Edits to a minibinder against O-acetylhomoserine aminocarboxypropyltransferase

A lone phenylalanine stands among the leucines and isoleucines at the binding site on the target, a bacterial O-acetylhomoserine aminocarboxypropyltransferase. All structures and outcomes described here are computed, and none has been tested experimentally.

Target sequence: MPKGQGAILTFGLKGGVEAGKKLIHSVELFSHLANVGDSKSLIIHPASTTHQQLTEEDQLAAGVTPGMIRLSIGTEAIEDILEDLGQAIGKSQE

Starting binder, a 92-residue minibinder: PNFPFVITRDGETFDVDIDVEDDSFEITIKDDRKTYIVRGEKKKDGSWEVTLSSDSPEARLLFKYAALPFFIYAIANGLPLDPILALIRALQ

Here is the predicted structure of the unmutated complex.
Amino acid sequence: MPKGQGAILTFGLKGGVEAGKKLIHSVELFSHLANVGDSKSLIIHPASTTHQQLTEEDQLAAGVTPGMIRLSIGTEAIEDILEDLGQAIGKSQE
Amino acid sequence: PNFPFVITRDGETFDVDIDVEDDSFEITIKDDRKTYIVRGEKKKDGSWEVTLSSDSPEARLLFKYAALPFFIYAIANGLPLDPILALIRALQ
Repeated sequence: MPKGQGAILTFGLKGGVEAGKKLIHSVELFSHLANVGDSKSLIIHPASTTHQQLTEEDQLAAGVTPGMIRLSIGTEAIEDILEDLGQAIGKSQE
Repeated sequence: PNFPFVITRDGETFDVDIDVEDDSFEITIKDDRKTYIVRGEKKKDGSWEVTLSSDSPEARLLFKYAALPFFIYAIANGLPLDPILALIRALQ
């Protein structure tokens, strides 16, 4: 199986930038680092990381909403991925 | 409620459409050449019957990946997770 060729998903988390920050800091399985190996799942919250220095208006012009989350799904067991994501989404919506 | 997602894998992009009702779900995964459908129906005893449009390795893998957007949708809307578990079990 080609490494680094897993699924890429994007979704919008309710609760804006603060919920997005909470989500990425609550995950345990996912990596925040884009240069980690191909088999590791990655999670990015662009508004608070890669695009943090732009105003909200400039972020929207670049296609980045406040709650936008990007996932890159690696080779971990799907059950483990769902478990980690579920607990982290839960914490982000408290 | 529709909850469209896109799966990108090996340079191919598939549109994912999720349609959920009280006792059923339907997930459609398609690109410009292929369409794959998985349906679930809740039976009277509370169990789920899952039907796949294809048994090919590609179809089963895409259905497995589609469990993620289905799960995210369910969490976001406070819905039960048993249909997602039934989908995963059907793909083992």

Each variant is made from, and compared with, the current lead, initially the starting binder. Its edits carry forward only if it becomes the lead.

(1) The edit p.Val6Gln replaces a residue in the binder's first strand that grazes target Ile8 and Leu9. The variant is predicted to bind about as well as the current lead. Gln6 also brushes target Thr10, but these contacts seem too light to matter.

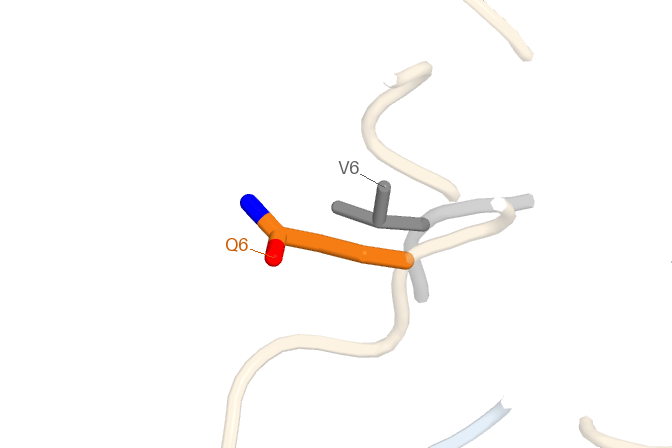
The edit p.Val6Gln, with the old side chain gray and the new one orange; target residues, blue in the close-ups, are too distant to appear here. Dashes in these pictures mark polar contacts in a single prediction; only those that persist from model to model count as bonds in the text.

(2) The edits p.Lys64Arg and p.Ile84Val alter a first-helix lysine resting on target Ile78 and a second-helix isoleucine skimming target Leu82. Together they make predicted binding essentially no different. Arg64 has no persistent contact, Val84 still skims Leu82, and binder Phe5 gains target Leu9. The lysine's contact appears dispensable.

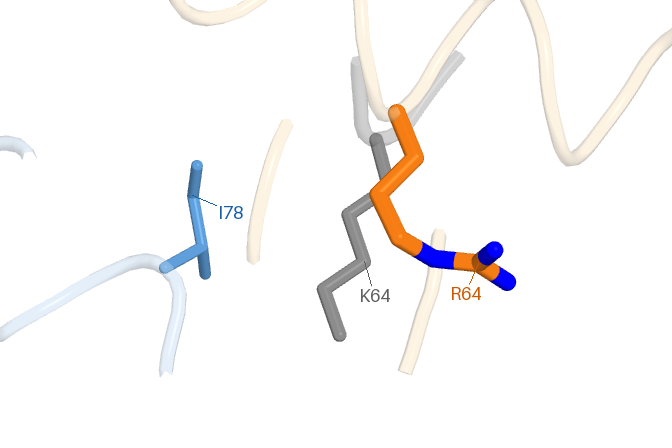
The edit p.Lys64Arg beside target Ile78.

(3) The edits p.Leu68Lys and p.Phe71Ala both fall in the first helix, where Leu68 lies against target Leu9, Ile73, Ile78 and Leu82, and Phe71 against target Leu82 and Gly86. The predicted outcome is a loss in binding, and no reliable pose emerges. Placing a charge in a nonpolar patch and removing an aromatic ring could each be responsible.

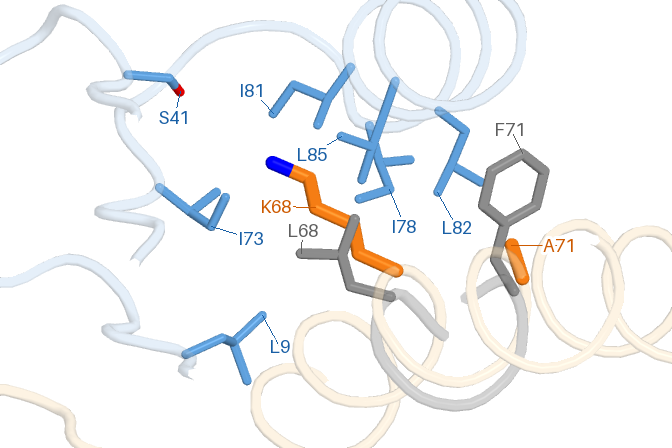
The edits p.Leu68Lys and p.Phe71Ala laid onto the lead's pose, with target Leu9, Ile73, Ile78 and Leu82 among the residues shown.

(4) The edits p.Asp10Gly and p.Phe71Ile change a loop residue grazing target Gln5 and the ring covering target Leu82 and Gly86. Computed binding is about the same. The pose shifts, Gly10 still grazes Gln5, and Ile71 meets target Leu85. Binder Ile7 and Arg9 gain contacts with target Leu9, Ala7 and the Gln5 backbone, perhaps offsetting those lost by binder Leu68 and Ile72.

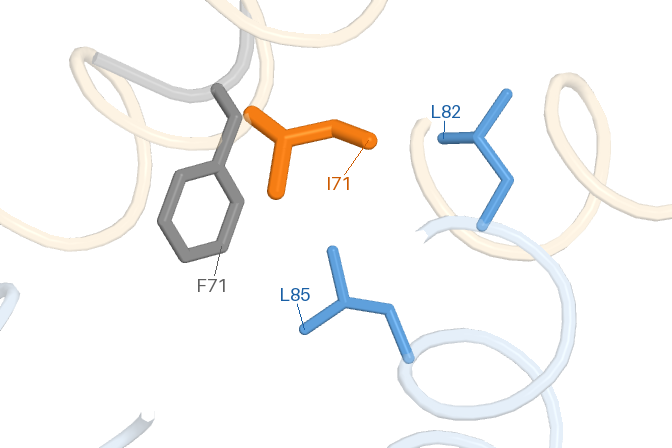
The edit p.Phe71Ile near target Leu82 and Leu85, with the old binder laid onto the new pose.

(5) The edits p.Phe5Leu and p.Ile84Asn replace a first-strand ring lying on target Phe11 and the isoleucine skimming target Leu82. The variant is classed as affinity-reducing in the prediction and cannot be placed with confidence. Lost aromatic packing or a polar amide beside Leu82 may explain this.

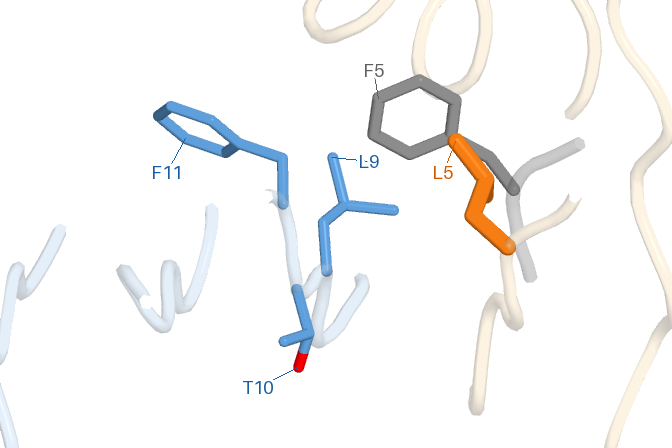
The edit p.Phe5Leu near target Leu9, Thr10 and Phe11.

(6) The edits p.Tyr65Val and p.Ile88Thr shrink a first-helix residue touching target Ala7 and Ile73 and a second-helix residue touching target Ile78. The modelled interface binds much as before. Val65 keeps only Ala7, Thr88 retains Ile78, and binder Leu68 gains target Ile81. Smaller, branched side chains apparently preserve enough packing.

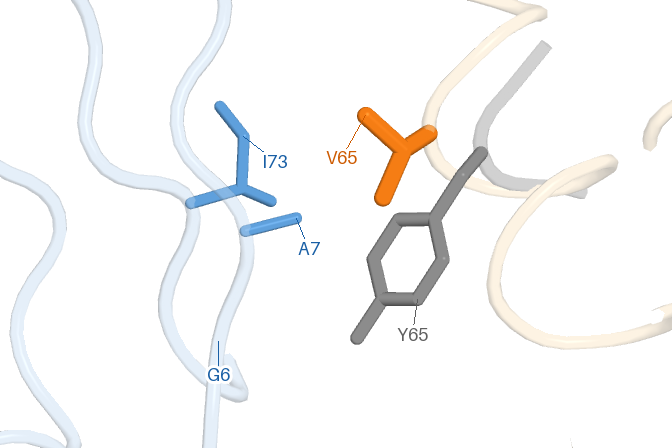
The edit p.Tyr65Val near target Gly6, Ala7 and Ile73.

(7) The edits p.Thr8Gln and p.Leu68Glu affect a first-strand threonine lightly touching target Gly6, Ala7 and Ile8, and the leucine set among target Leu9, Ile73, Ile78 and Leu82. They make predicted binding far weaker, leaving the pose unresolved. Burying a carboxylate is the likeliest cost, although neither this charge nor the lysine of variant 3 is tested alone.

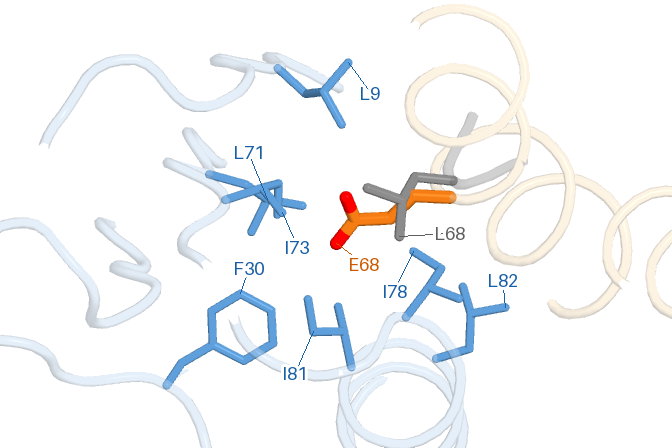
The edit p.Leu68Glu laid onto the lead's pose, with target Leu9, Ile73, Ile78 and Leu82 among the residues shown.

(8) The edits p.Phe5Tyr and p.Tyr65Gly add a hydroxyl to the ring on target Phe11 and remove the side chain on target Ala7 and Ile73. The expected result is poorer engagement of the target, with no dependable pose. Unlike valine, glycine offers no side-chain packing and tends to destabilize helices, but Tyr5 may also contribute.

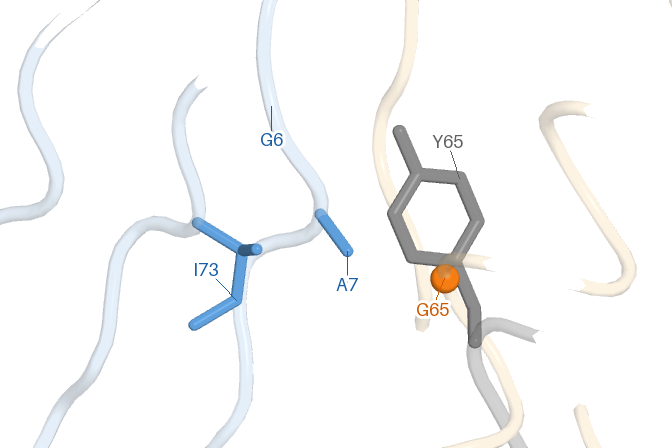
The edit p.Tyr65Gly near target Gly6, Ala7 and Ile73.

(9) The edit p.Thr8Asp puts an acid where threonine brushes target Gly6, Ala7 and Ile8. Computed binding is essentially unaltered. Asp8 makes the same light contacts, suggesting that the side chain is exposed enough to carry a charge.

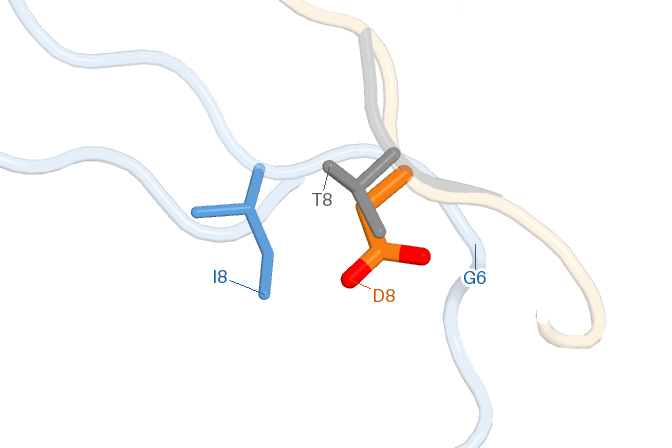
The edit p.Thr8Asp near target Gly6 and Ile8.

(10) The edits p.Pro69Asp and p.Phe71Ile replace first-helix residues that contact target Leu9 and target Leu82 and Gly86, respectively. The prediction classes the pair as affinity-reducing and yields no trustworthy pose. Since Ile71 is tolerated in variant 4, suspicion falls on the charge of Asp69 against nonpolar Leu9.

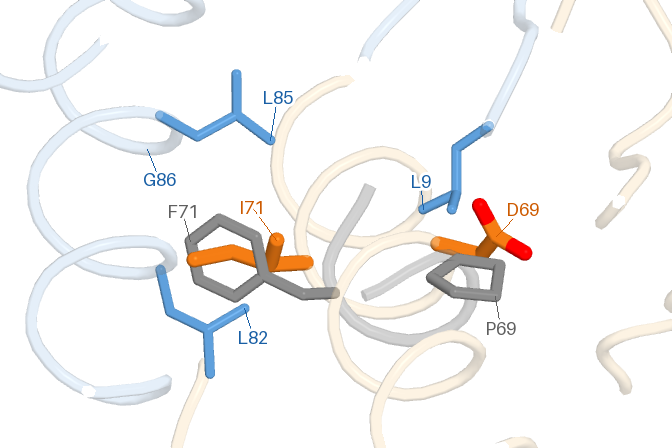
The edits p.Pro69Asp and p.Phe71Ile near target Leu9, Leu82, Leu85 and Gly86.

(11) The edits p.Thr8Ile and p.Ile84Val alter residues making only glancing contact, the first with target Gly6, Ala7 and Ile8 and the second with target Leu82. The variant is predicted to bind about equally well. Binder Ile8 forms a backbone-to-backbone hydrogen bond with target Ile8, without evident benefit, and Val84 still skims Leu82.

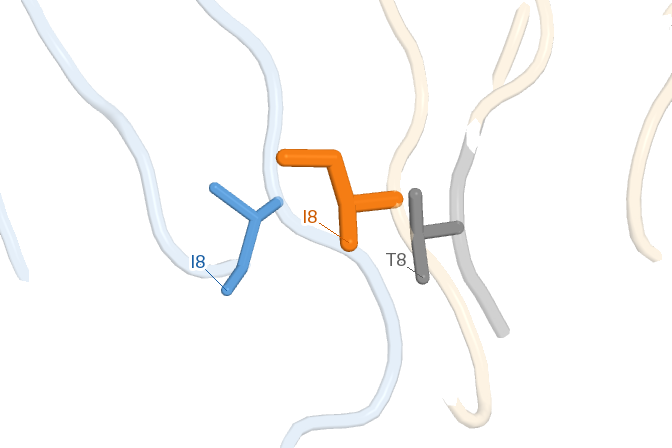
The edit p.Thr8Ile beside target Ile8.

(12) The edits p.Pro69Met and p.Ala76Ile change the proline on target Leu9 and a first-helix alanine with no persistent target contact. They make predicted binding far stronger, and the variant becomes the current lead. In a shifted pose, Met69 keeps Leu9 and Ile76 reaches target Phe11 and Lys14. Binder Ile7 gains target Leu9, binder Ile88 gains target Leu82, and binder Leu68 trades target Ile78 for Ile81. Wider nonpolar coverage and a more regular helix without proline are both plausible causes; neither edit is isolated.

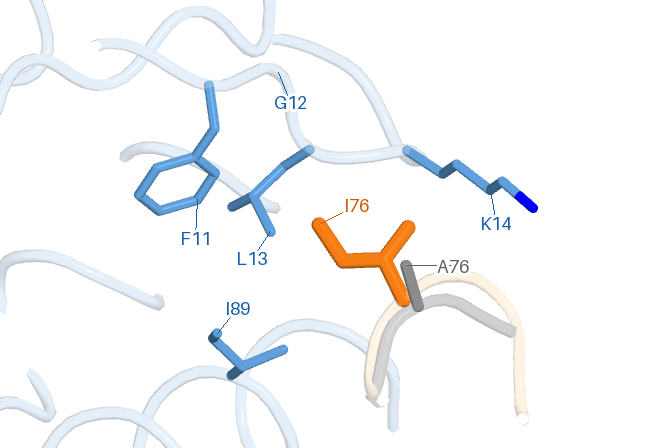
The edit p.Ala76Ile near target Phe11, Gly12, Leu13, Lys14 and Ile89.

(13) The edit p.Phe71Trp enlarges the ring on target Leu82 and Gly86. The predicted outcome is a loss in binding. Trp71 packs against Leu82 and hydrogen-bonds to its backbone but gives up Gly86. The larger ring probably fits this part of the target helix less well, despite the added bond.

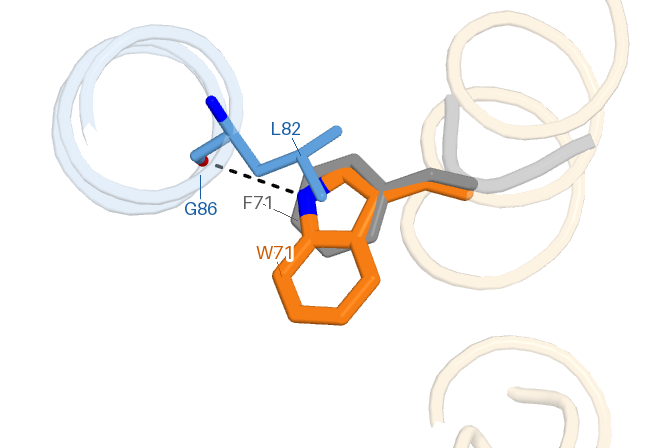
The edit p.Phe71Trp beside target Leu82 and Gly86.

(14) The edits p.Tyr65Arg and p.Leu68Tyr replace the tyrosine on target Ala7 and Ile73 and the leucine now against target Ile73, Ile81 and Leu82. Computed binding is weaker. Arg65 trades Ile73 for target Leu9, and Tyr68 adds target Ile78. Binder Phe5, Val6 and Phe71 gain contacts, but binder Ile7, Ile76 and Ile88 lose ones acquired in variant 12. Polar groups or extra bulk may disturb that fit.

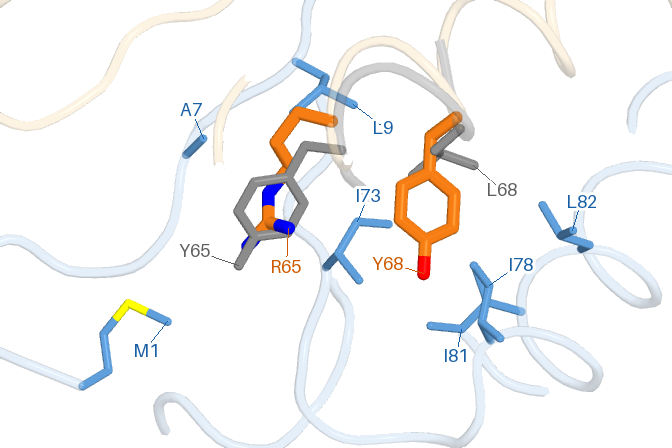
The edits p.Tyr65Arg and p.Leu68Tyr near target Ala7, Leu9, Ile73, Ile78, Ile81 and Leu82.

(15) The edit p.Thr8Lys changes a residue whose backbone, in the current lead, hydrogen-bonds to that of target Ile8. It is classed as affinity-enhancing in the prediction and joins the lead. Lys8 keeps the same bond, so the contacts do not explain the gain.

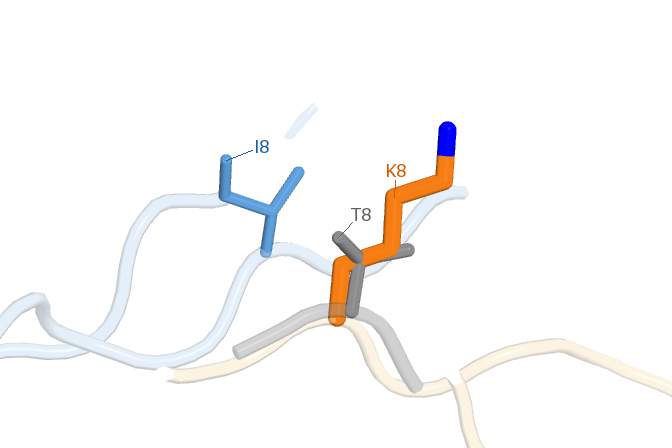
The edit p.Thr8Lys beside target Ile8.

(16) The edit p.Phe14Tyr adds a hydroxyl to a second-strand residue lacking any lasting target contact. The modelled interface binds about the same. Tyr14 likewise stays clear of the target, and the loss of a hydrogen bond between binder Asn77 and target Lys14 appears to cost little.

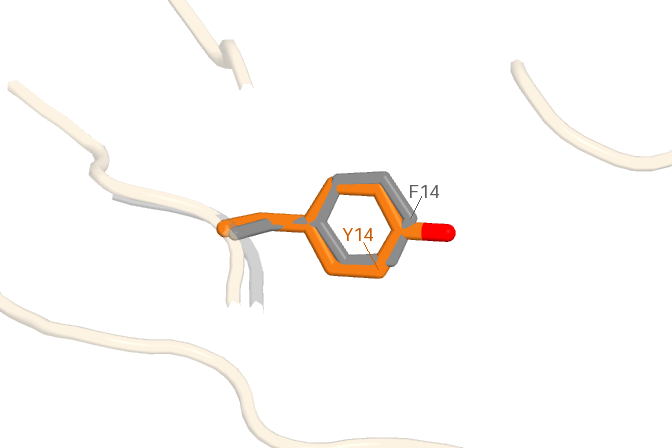
The edit p.Phe14Tyr, with no target residue near enough to draw.

(17) The edits p.Arg9Asp and p.Leu52Glu replace a first-strand arginine on target Ala7 and a fifth-strand leucine with no regular target contact. They make predicted binding stronger, and both enter the lead. Asp9 touches target Pro2, Lys3 and Ala7 and hydrogen-bonds to the backbone of Lys3 and Gly4. Binder Asp10 gains Lys3, and binder Glu12 contacts target Met1 and bonds to its backbone. A short carboxylate can accept hydrogen bonds from backbone amides, which may anchor this loop. Glu52 remains out of contact, but an indirect contribution is possible.

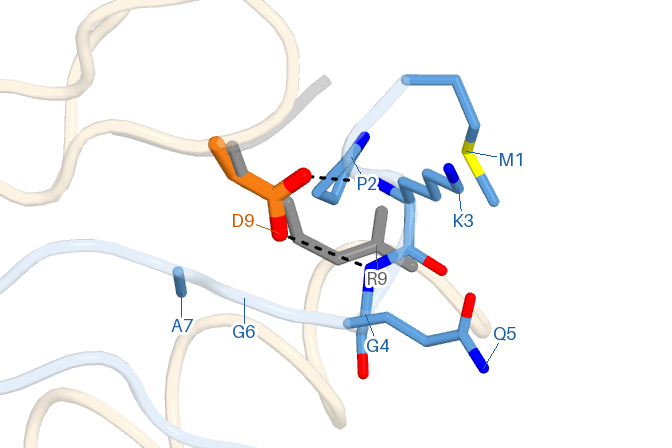
The edit p.Arg9Asp alongside the target segment from Met1 to Ala7.

(18) The edits p.Val6Arg and p.Ile72His alter the valine grazing target Ile8 and Leu9 and a first-helix isoleucine nestled among target Phe11, Leu85 and Ile89. The predicted outcome is a large loss in binding. Arg6 remains peripheral, while His72 loses Leu85. Binder Ile76 exchanges Phe11 for Ile89, and binder Met69 and Ile75 gain target Phe11 and Gly86, respectively. A polar ring in this hydrophobic cluster is the likelier cause, though Arg6 cannot be excluded.

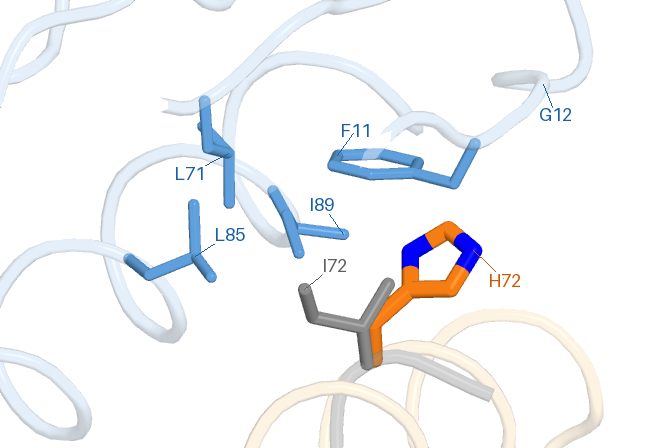
The edit p.Ile72His near target Phe11, Gly12, Leu71, Leu85 and Ile89.

The best design is variant 17, which carries p.Thr8Lys, p.Arg9Asp, p.Leu52Glu, p.Pro69Met and p.Ala76Ile. It has a confidently modelled interface and is predicted to bind far better than the starting binder.

Final sequence: PNFPFVIKDDGETFDVDIDVEDDSFEITIKDDRKTYIVRGEKKKDGSWEVTESSDSPEARLLFKYAALMFFIYAIINGLPLDPILALIRALQ

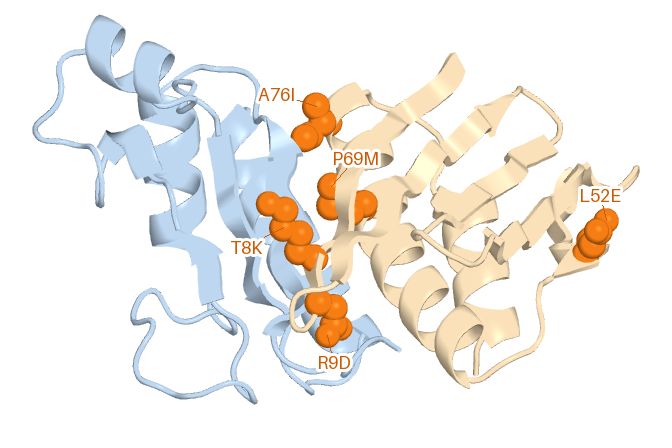
The final complex, with the target pale blue, the binder pale orange and the side chains that differ from the start shown as orange spheres.

The predictions favor a binder whose first helix covers target Leu9, Phe11, Ile73, Ile81, Leu82, Leu85 and Ile89 with nonpolar side chains. Binder positions 68 and 72 suit aliphatic residues, and the pair Met69 and Ile76 extends coverage from target Leu9 to Phe11 and Lys14. Position 71 prefers phenylalanine to tryptophan, with isoleucine tolerated in an earlier pose. Position 65 holds tyrosine over target Ala7, where valine is also tolerated in the starting design.

Along the binder's first strand, the predictions favor backbone pairing with target Ile8, lysine at position 8, and Asp9, introduced with Glu52, facing the target's N-terminal loop. Edits to avoid, on the evidence of paired changes, are charges at 68 or 69, tyrosine at 68, histidine at 72, and glycine or arginine at 65. Replacing Phe5 or placing asparagine at 84 also warrants caution.